# Minibinder design against a stage 0 sporulation protein A homolog

The binder covered a mostly helical surface of a stage 0 sporulation protein A homolog from the Terrabacteria group, where exposed hydrophobic side chains lay among acidic, basic and polar ones. The starting design had 77 residues and rested on this surface with two helices.

Target sequence: MTACILVADDEQNITDVCRRYLEREGYVVWVAHDGEEALRLWKEQSPDLLVLDLMMPGLDGWEVCEKVREAGETPVILLTARGEEPDRLLGLSMGADDYMTKPFSPRELVLRVKNILRRVSPAQSPHKAMVPREAQEALHFDGLSIFPSQRRVKAAGSEVDLTAKEFDLLFLLACHCGQVFSRSQLLKRIWHTDYNGDTTTVTVLVRRLREKLELDPSQPRWIKTVWGIGYKLDGKESS

Starting design: SSSSGSGAETEEARREREEAMADLRRILPEFRERIREIRRQLRNLPAGDTARRARLQRRLRYNKIGVKIAKELMADL

The two are predicted to dock like this:
Amino acid sequence: MTACILVADDEQNITDVCRRYLEREGYVVWVAHDGEEALRLWKEQSPDLLVLDLMMPGLDGWEVCEKVREAGETPVILLTARGEEPDRLLGLSMGADDYMTKPFSPRELVLRVKNILRRVSPAQSPHKAMVPREAQEALHFDGLSIFPSQRRVKAAGSEVDLTAKEFDLLFLLACHCGQVFSRSQLLKRIWHTDYNGDTTTVTVLVRRLREKLELDPSQPRWIKTVWGIGYKLDGKESS
Amino acid sequence: SSSSGSGAETEEARREREEAMADLRRILPEFRERIREIRRQLRNLPAGDTARRARLQRRLRYNKIGVKIAKELMADL
């Protein structure tokens, strides 16, 4: 089954370059040049991943991202302009999985697409294939259950829908329960190895994860801040 | 990854916190300035330009959320 990528950007030179490089890798690529077209193609073609420019004319990328996230957890890579850090913060907070600052390398885009699609397809994930057998089994903490092979999570008895990055963060912390990870360590482990973004991305991801898992995100039960150092999962493992 | 409590790792984590805090302190006023500018544009918008008014109102809402998020992130550092 060939993965389908939707690239939404009002600049034709960007969509042309993205299409050329992604098609060379065997992906089916749809392009949109405004937000209404992006949302229409999203609904019609059900792409496996969306590359989204936030500053499109018409229905803007913010509303596209919001509507896509309302419908599910399809991976989203944001394209942002340099110096638009508020837009990046907002986009990540709304559920985007990654971002790239324009101008960007088309080869870098391909790499990020591959890495994200590998993570959401467990049978093809090199990361999951290299994980010890014990880590592939369900992990149980008091009130929290993680099912790595299915990428499913239950908190307080209820199923919780996580994005790819949210799940990866939770799983990493859970596999190392009690271990404190600095924001830089989490950035390197969860994002691409050549990612040069700031650690605020990690802080945003932790906030999103808490909002989905914790009864009171301001007094978290599991995802703990170790002030001035980083984050850990705190809980009694009951596997 | 390592969880050792060496002085070098703790100092690096402190620097990372300070860098994250500085970034958020820079971003927060940017959200506030955007809110002020959007409010000005809404005041000056001709009556009947419903599409532009709706777009500006959405962007105002998003930037207000941005202020809230930035403040919450700063509190968690």
């Amino acid at each position: 089954m060939t993965a389908c990528i939707l690239v939404a950007d009002d600049e034709q030179n960007i969509t042309d370059v993205c299409r050329r490089y992604l098609e060379r890798e065997g992906y089916v690529v749809w392009v949109a040049h405004d937000g209404e077209e992006a949302l229409r193609l999203w609904k019609e073609q059900s792409p496996d991943l969306l590359v989204l420019d936030l500053m499109m004319p018409g229905l803007d990328g913010w509303e596209v991202c919001e509507k896509v996230r309302e419908a599910g957890e399809t991976p989203v890579i944001l394209l942002t302009a340099r110096g638009e850090e508020p837009d990046r913060l907002l986009g990540l907070s709304m559920g985007a999985d990654d971002y790239m600052t324009k101008p960007f390398s088309p080869r870098e885009l391909v790499l990020r697409v591959k890495n994200i699609l590998r993570r959401v397809s467990p049978a093809q994930s090199p990361h999951k294939a290299m994980v010890p057998r014990e880590a592939q089994e369900a992990l149980h903490f008091d009130g929290l259950s993680i099912f790595p092979s299915q990428r499913r999570v239950k908190a307080a008895g209820s199923e919780v829908d996580l994005t790819a990055k949210e799940f990866d963060l939770l799983f990493l912390l859970a596999c190392h329960c009690g271990q404190v990870f600095s924001r830089s360590q989490l950035l390197k482990r969860i994002w691409h190895t050549d990612y040069n973004g700031d650690t605020t991305t990690v802080t945003v991801l932790v906030r999103r994860l808490r909002e989905k898992l914790e009864l009171d995100p301001s007094q978290p039960r599991w995802i703990k801040t170790v002030w001035g150092i980083g984050y850990k999962l705190d809980g009694k493992e009951s596997s | 990854s390592s969880s050792s409590g060496s002085g070098a790792e703790t100092e690096e984590a402190r620097r990372e916190r300070e860098e994250a805090m500085a970034d958020l302190r820079r971003i927060l006023p940017e959200f506030r300035e955007r809110i002020r500018e959007i409010r000005r544009q809404l005041r000056n918008l001709p009556a009947g330009d419903t599409a532009r008014r709706a777009r500006l109102q959405r962007r105002l809402r998003y930037n207000k959320i941005g202020v809230k998020i930035a403040k919450e992130l700063m509190a968690d550092l």

All structures and binding changes here were computed by a prediction model, and none was measured. Each round was built on, and compared with, the best design so far, called the working design.

## 1. Position 30

The first round replaced E with Q at position 30 in binder helix 1, where the glutamate lay against target P86. Modelled in complex with the target, the variant was seemingly a much stronger binder, and it became the working design.

Q30 still touched P86, while binder R58 lost its salt bridge to target D60 and settled against E63. Removing a negative charge near the target's acidic E84, E85 and D87 may have eased repulsion.

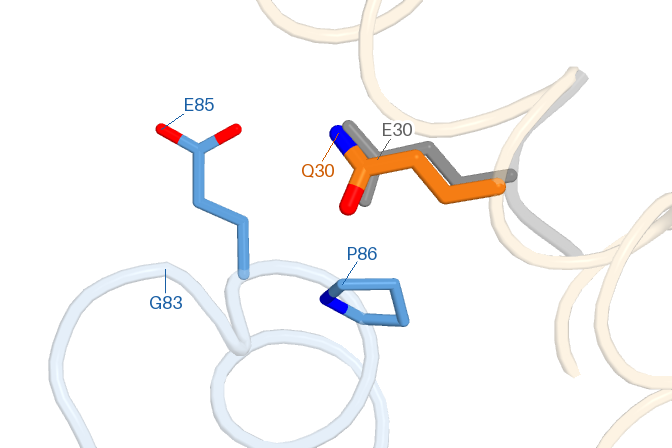
E to Q at position 30, with the old side chain in gray, the new one in orange and target G83, E85 and P86 in blue. Each close-up shows one of several predicted models, with close polar atoms joined by dashes; only those that persist from model to model count as bonds in the text.

## 2. Positions 16, 58 and 69

This round combined E to R at position 16, R to K at position 58 and I to N at position 69. In helix 1, E16 had hydrogen-bonded to the side chain and backbone of target S184. In helix 2, R58 had formed a salt bridge with target E63, and I69 had packed against S93 and R207. Together the replacements made for a far worse predicted binder and were dropped.

R16 kept only a side-chain bond to S184, K58 hardly reached E63, and N69 traded its packing for a hydrogen bond to S93. Any of these losses could have mattered.

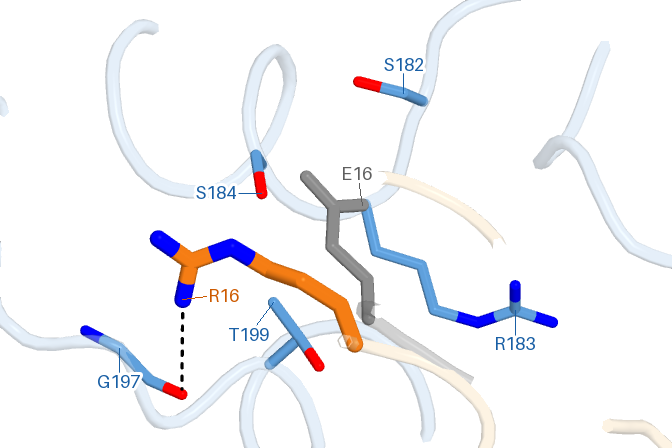
E to R at position 16, near target S182, R183 and S184.

## 3. Position 20

A was changed to Q at position 20 in helix 1, where the alanine only grazed target T199 and T200. This appeared to have no effect on predicted binding and was not kept.

Q20 hydrogen-bonded to T199 and T203 and lay against T200, and binder Y62 picked up target M94. The new bonds may only have repaid the cost of taking polar groups out of water.

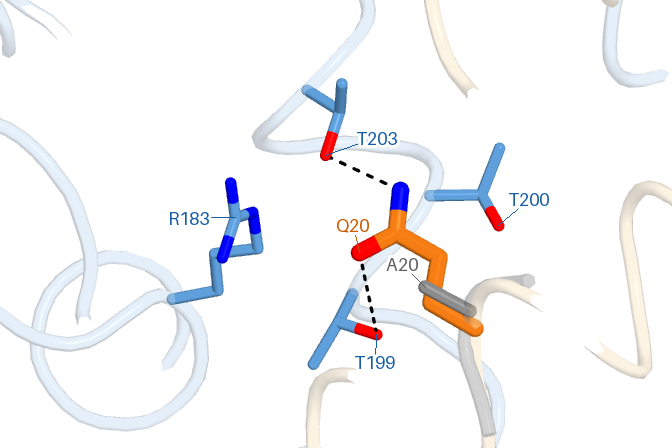
A to Q at position 20, with target T199, T200 and T203.

## 4. Positions 55, 58 and 70

The replacements, all in helix 2, were R to E at position 55, R to I at position 58 and A to I at position 70. R55 had skimmed target G58 and D60, R58 had paired with E63, and A70 had just reached L89. Bearing all three, the binder was predicted to bind less strongly, so the working design stood.

I70 packed against L89, but neither E55 nor I58 held a lasting contact. Stripping positive charge from beside the acidic D60 and E63 plausibly outweighed the added packing.

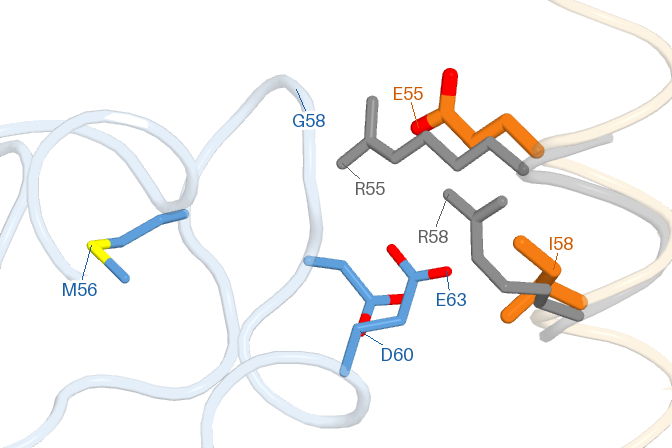
R to I at position 58 and R to E at position 55, with target G58, D60 and E63.

## 5. Position 76

D became H at position 76, at the end of helix 2. The aspartate had made a salt bridge with target R210 and hydrogen bonds to T225 and Y231. The computed outcome was a large loss of binding, and the replacement was discarded.

The binder shifted to a different pose, with H76 only brushing target R207 and E211. Histidine is bulkier and lacks the negative charge, so the loss suggested that the carboxylate had anchored this end of the binder.

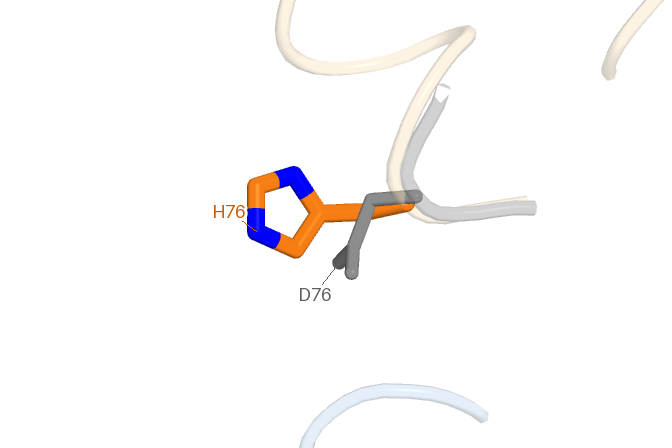
D to H at position 76, with the old binder laid onto the new pose and no target residue close enough to draw.

## 6. Positions 20 and 72

A to Q at position 20 was paired with E to I at position 72. A20 had lightly touched target T199 and T200, and E72 in helix 2 had formed a salt bridge with R207. The modelled effect on binding was negative, and neither was kept.

Q20 bonded to target R183 and T203, while I72 merely rested against R207. Binder I69 lost R207, and L77 lost R183 and its backbone bond to G228. Since Q20 alone had been neutral, removing the charge at position 72 was the likelier cause.

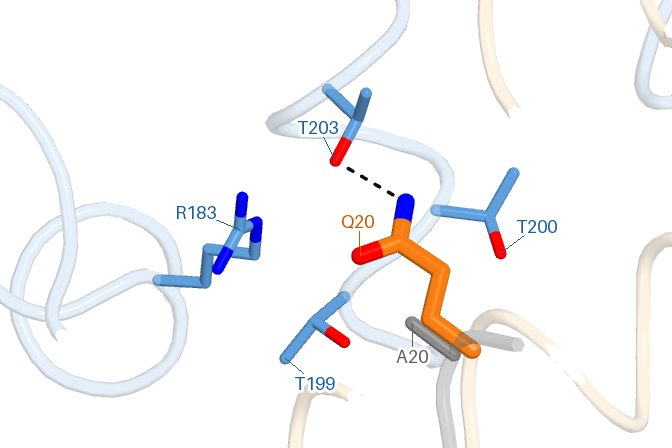
A to Q at position 20, with target R183, T200 and T203.

## 7. Positions 16 and 34

This round made E to L at position 16 and R to K at position 34, both in helix 1. E16 had bonded to target S184, and R34 had bridged to E84 and D87 while lying against P86. In the modelled complex the variant was seemingly a much weaker binder, and it was set aside.

L16 touched S184 without hydrogen bonding, and K34 kept P86 and D87 but lost E84. Binder R55 gained contact with target D60. Lysine spans neighbouring acids less readily than arginine, though either replacement could have been responsible.

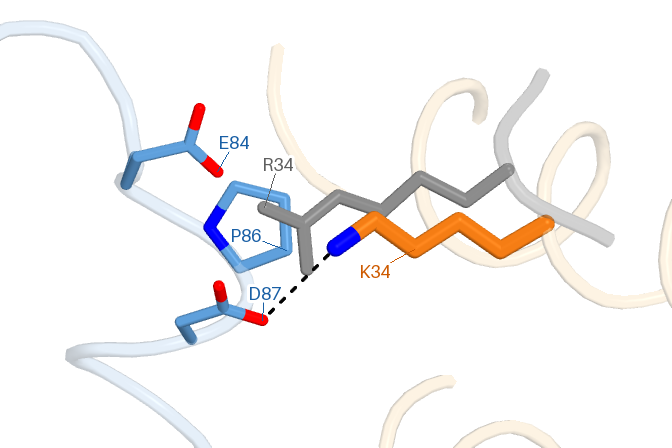
R to K at position 34, with target E84, P86 and D87.

## 8. Positions 23, 24 and 69

The replacements were D to L at position 23, L to Y at position 24 and I to V at position 69. In helix 1, D23 had sat near the like-charged target D198, and L24 had packed against L89. I69 had contacted target S93 and R207. The set made for a better predicted binder and became the working design.

L23 lay against target E85, Y24 packed against and hydrogen-bonded to T200, and V69 contacted L89 and R207. Binder I27 also gained target L89, R59 paired with D60, and Y62 reached M94. Less repulsion and closer packing probably contributed, but no replacement was tested alone.

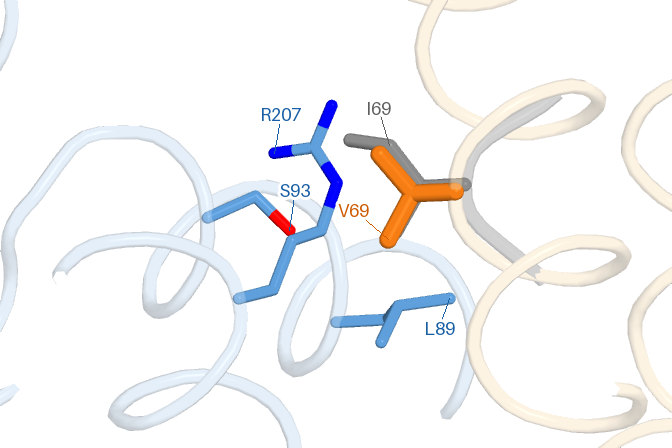
I to V at position 69, with target L89, S93 and R207.

## 9. Positions 8 and 20

A to D at position 8, early in helix 1, accompanied A to Q at position 20. The alanines had only grazed target I229 and T199, respectively. The pair appeared to leave predicted binding unchanged and was not carried forward.

D8 made no lasting contact. Q20 bonded to target T199 and T203, but binder Y24 lost its bond to T200, so gain and loss may have cancelled.

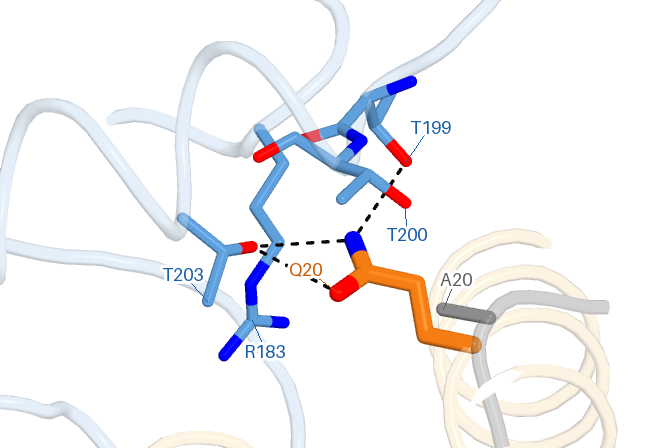
A to Q at position 20, beside target T199, T200 and T203.

## 10. Positions 20 and 32

A to Q at position 20 was combined with R to Q at position 32. A20 had been in slight contact with target T199, and R32 in helix 1 had no regular partner. With both, the binder was expected to bind with about the same strength, and the working design stayed.

Q32 remained clear of the target. Q20 again bonded to T199 and T203, perhaps offset by lost contacts between binder Y24, L73 and D76 and target T200, V204 and Y231, respectively.

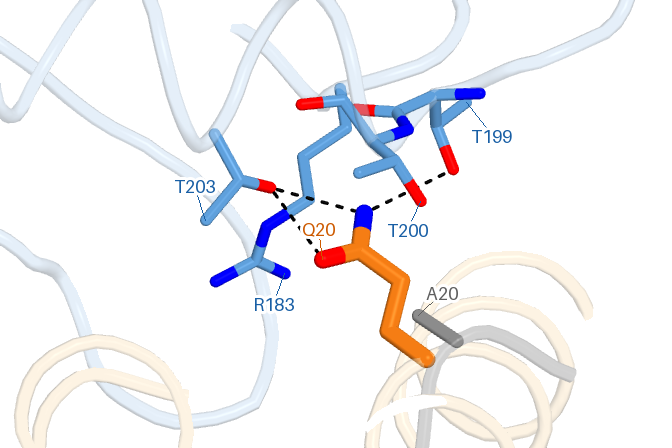
A to Q at position 20, near target R183, T199 and T203.

## 11. Positions 2, 20 and 51

This round made S to P at position 2, A to Q at position 20 and A to E at position 51. S2 in helix 1 and A51 in helix 2 had no stable target contacts, and A20 had brushed T199. The predicted outcome was no real change in binding, and none was kept.

P2 and E51 stayed off the interface. Q20 bonded to target T199 and T203 while binder Y24 let go of T200, apparently another even trade.

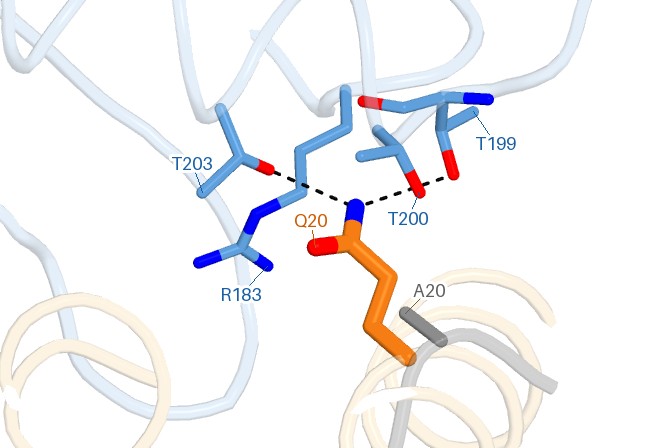
A to Q at position 20, alongside target T199, T200 and T203.

## 12. Position 77

L was replaced with F at position 77, the binder's last residue, whose backbone hydrogen-bonded to that of target G228. The computed effect on binding was neutral, and leucine was retained.

F77 kept that bond and added packing against target R183. A backbone interaction depends little on the side chain, which may explain the tolerance.

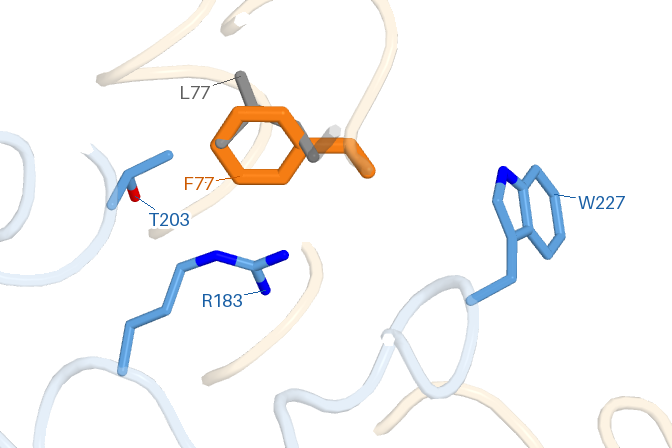
L to F at position 77, with target R183, T203 and W227.

## 13. Position 16

E was changed to Y at position 16, where the glutamate bonded to target S184 and lay against S184 and T199. The modelled variant was seemingly no different as a binder and was not adopted.

Y16 kept the packing without the hydrogen bond, and binder R55 gained a bond to the backbone of target G58. The S184 bond therefore seemed dispensable here, hinting that the accompanying replacements mattered in rounds 2 and 7.

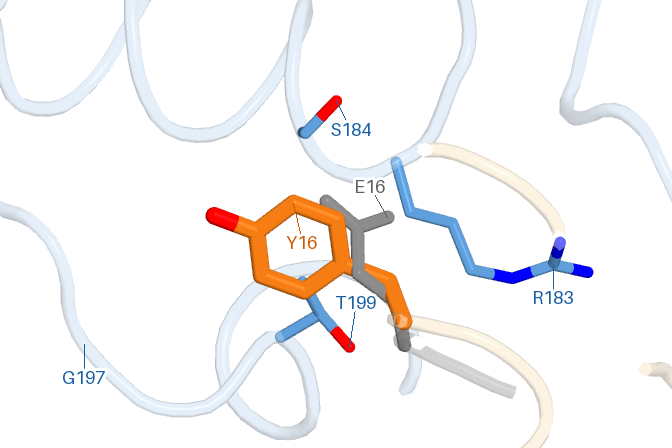
Target R183, S184 and T199 around E to Y at position 16.

## 14. Positions 20 and 29

A to Q at position 20 came with P to A at position 29. A20 had barely reached target T199, and P29, within helix 1, had no consistent contact. Against the target, the pair made for a better predicted binder and became the working design.

Q20 now bonded to target Y195, T199 and the backbone of G197, and packed against D198. Binder E16 shifted its packing from S184 to Y195, E19 bonded to Y195, and L23 reached D198. A29 made no contact, but removing a helix-distorting proline may have let helix 1 meet this target loop. Q20 had brought no gain before, yet A29 was never tried alone, so the credit belonged to the pair.

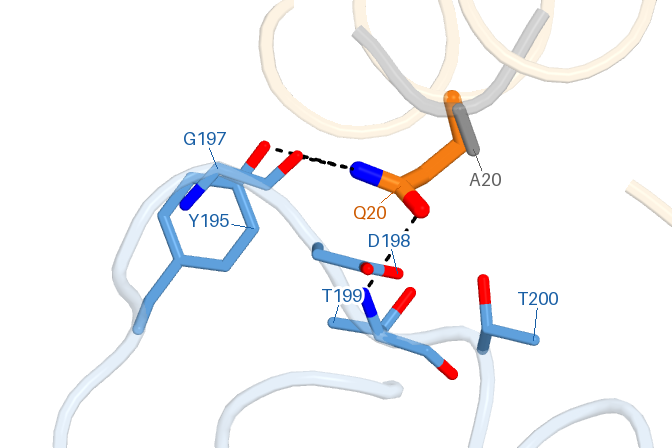
A to Q at position 20, with target Y195, G197, D198 and T199.

## 15. Positions 20, 58 and 75

The replacements were Q to R at position 20, R to Y at position 58 and A to I at position 75. Q20 had held the target loop from Y195 to T199, R58 had paired with E63, and the backbone of A75 in helix 2 had bonded to W227. Together they appeared to impair predicted binding and were dropped.

R20 sat near the like-charged target R183, Y58 touched E63 without a salt bridge, and I75 scarcely reached W227. Binder E16, E19 and L23 lost their loop contacts, although E9 gained target G228. Repulsion and the lost polar bonds probably shared the blame.

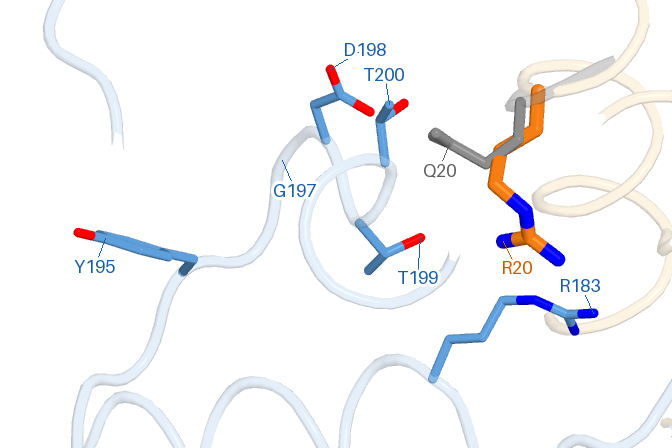
Q to R at position 20, with target R183, Y195, D198 and T199.

## What the target wants from a binder

The best design came from round 14, with a confidently modelled interface and far better predicted binding than the start. It carried A to Q at position 20, D to L at 23, L to Y at 24, P to A at 29, E to Q at 30 and I to V at 69.

Final design: SSSSGSGAETEEARREREEQMALYRRILAQFRERIREIRRQLRNLPAGDTARRARLQRRLRYNKIGVKVAKELMADL

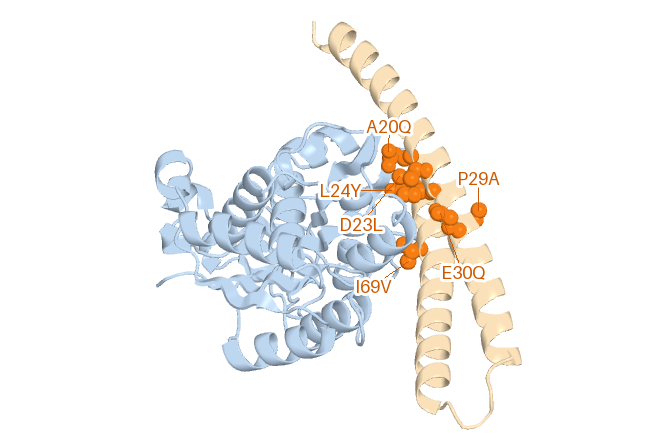
The final complex, with the target in pale blue, the binder in pale orange and side chains that differ from the start as orange spheres.

The predictions favored a hydrophobic center, with binder Y24, I27, F31, V69 and L73 gathered around target L89, and Y62 against W62 and M94. Beside the target's acidic residues, they favored neutral side chains at binder positions 23 and 30 and arginines at 34 and 58, although those arginines were only ever replaced in combinations.

At the end of helix 2, the models preferred acids: D76 for target R210, T225 and Y231, and probably E72 for R207. Glutamine at position 20 suited the target's Y195 loop when alanine replaced the proline at 29. Binder position 16 tolerated tyrosine and position 77 phenylalanine.

The predictions argued most clearly against histidine at 76 or restoring the acid at 30, and more tentatively against asparagine at 69 or arginine at 20. Extra hydrogen bonds to the target's threonines brought no predicted gain on their own.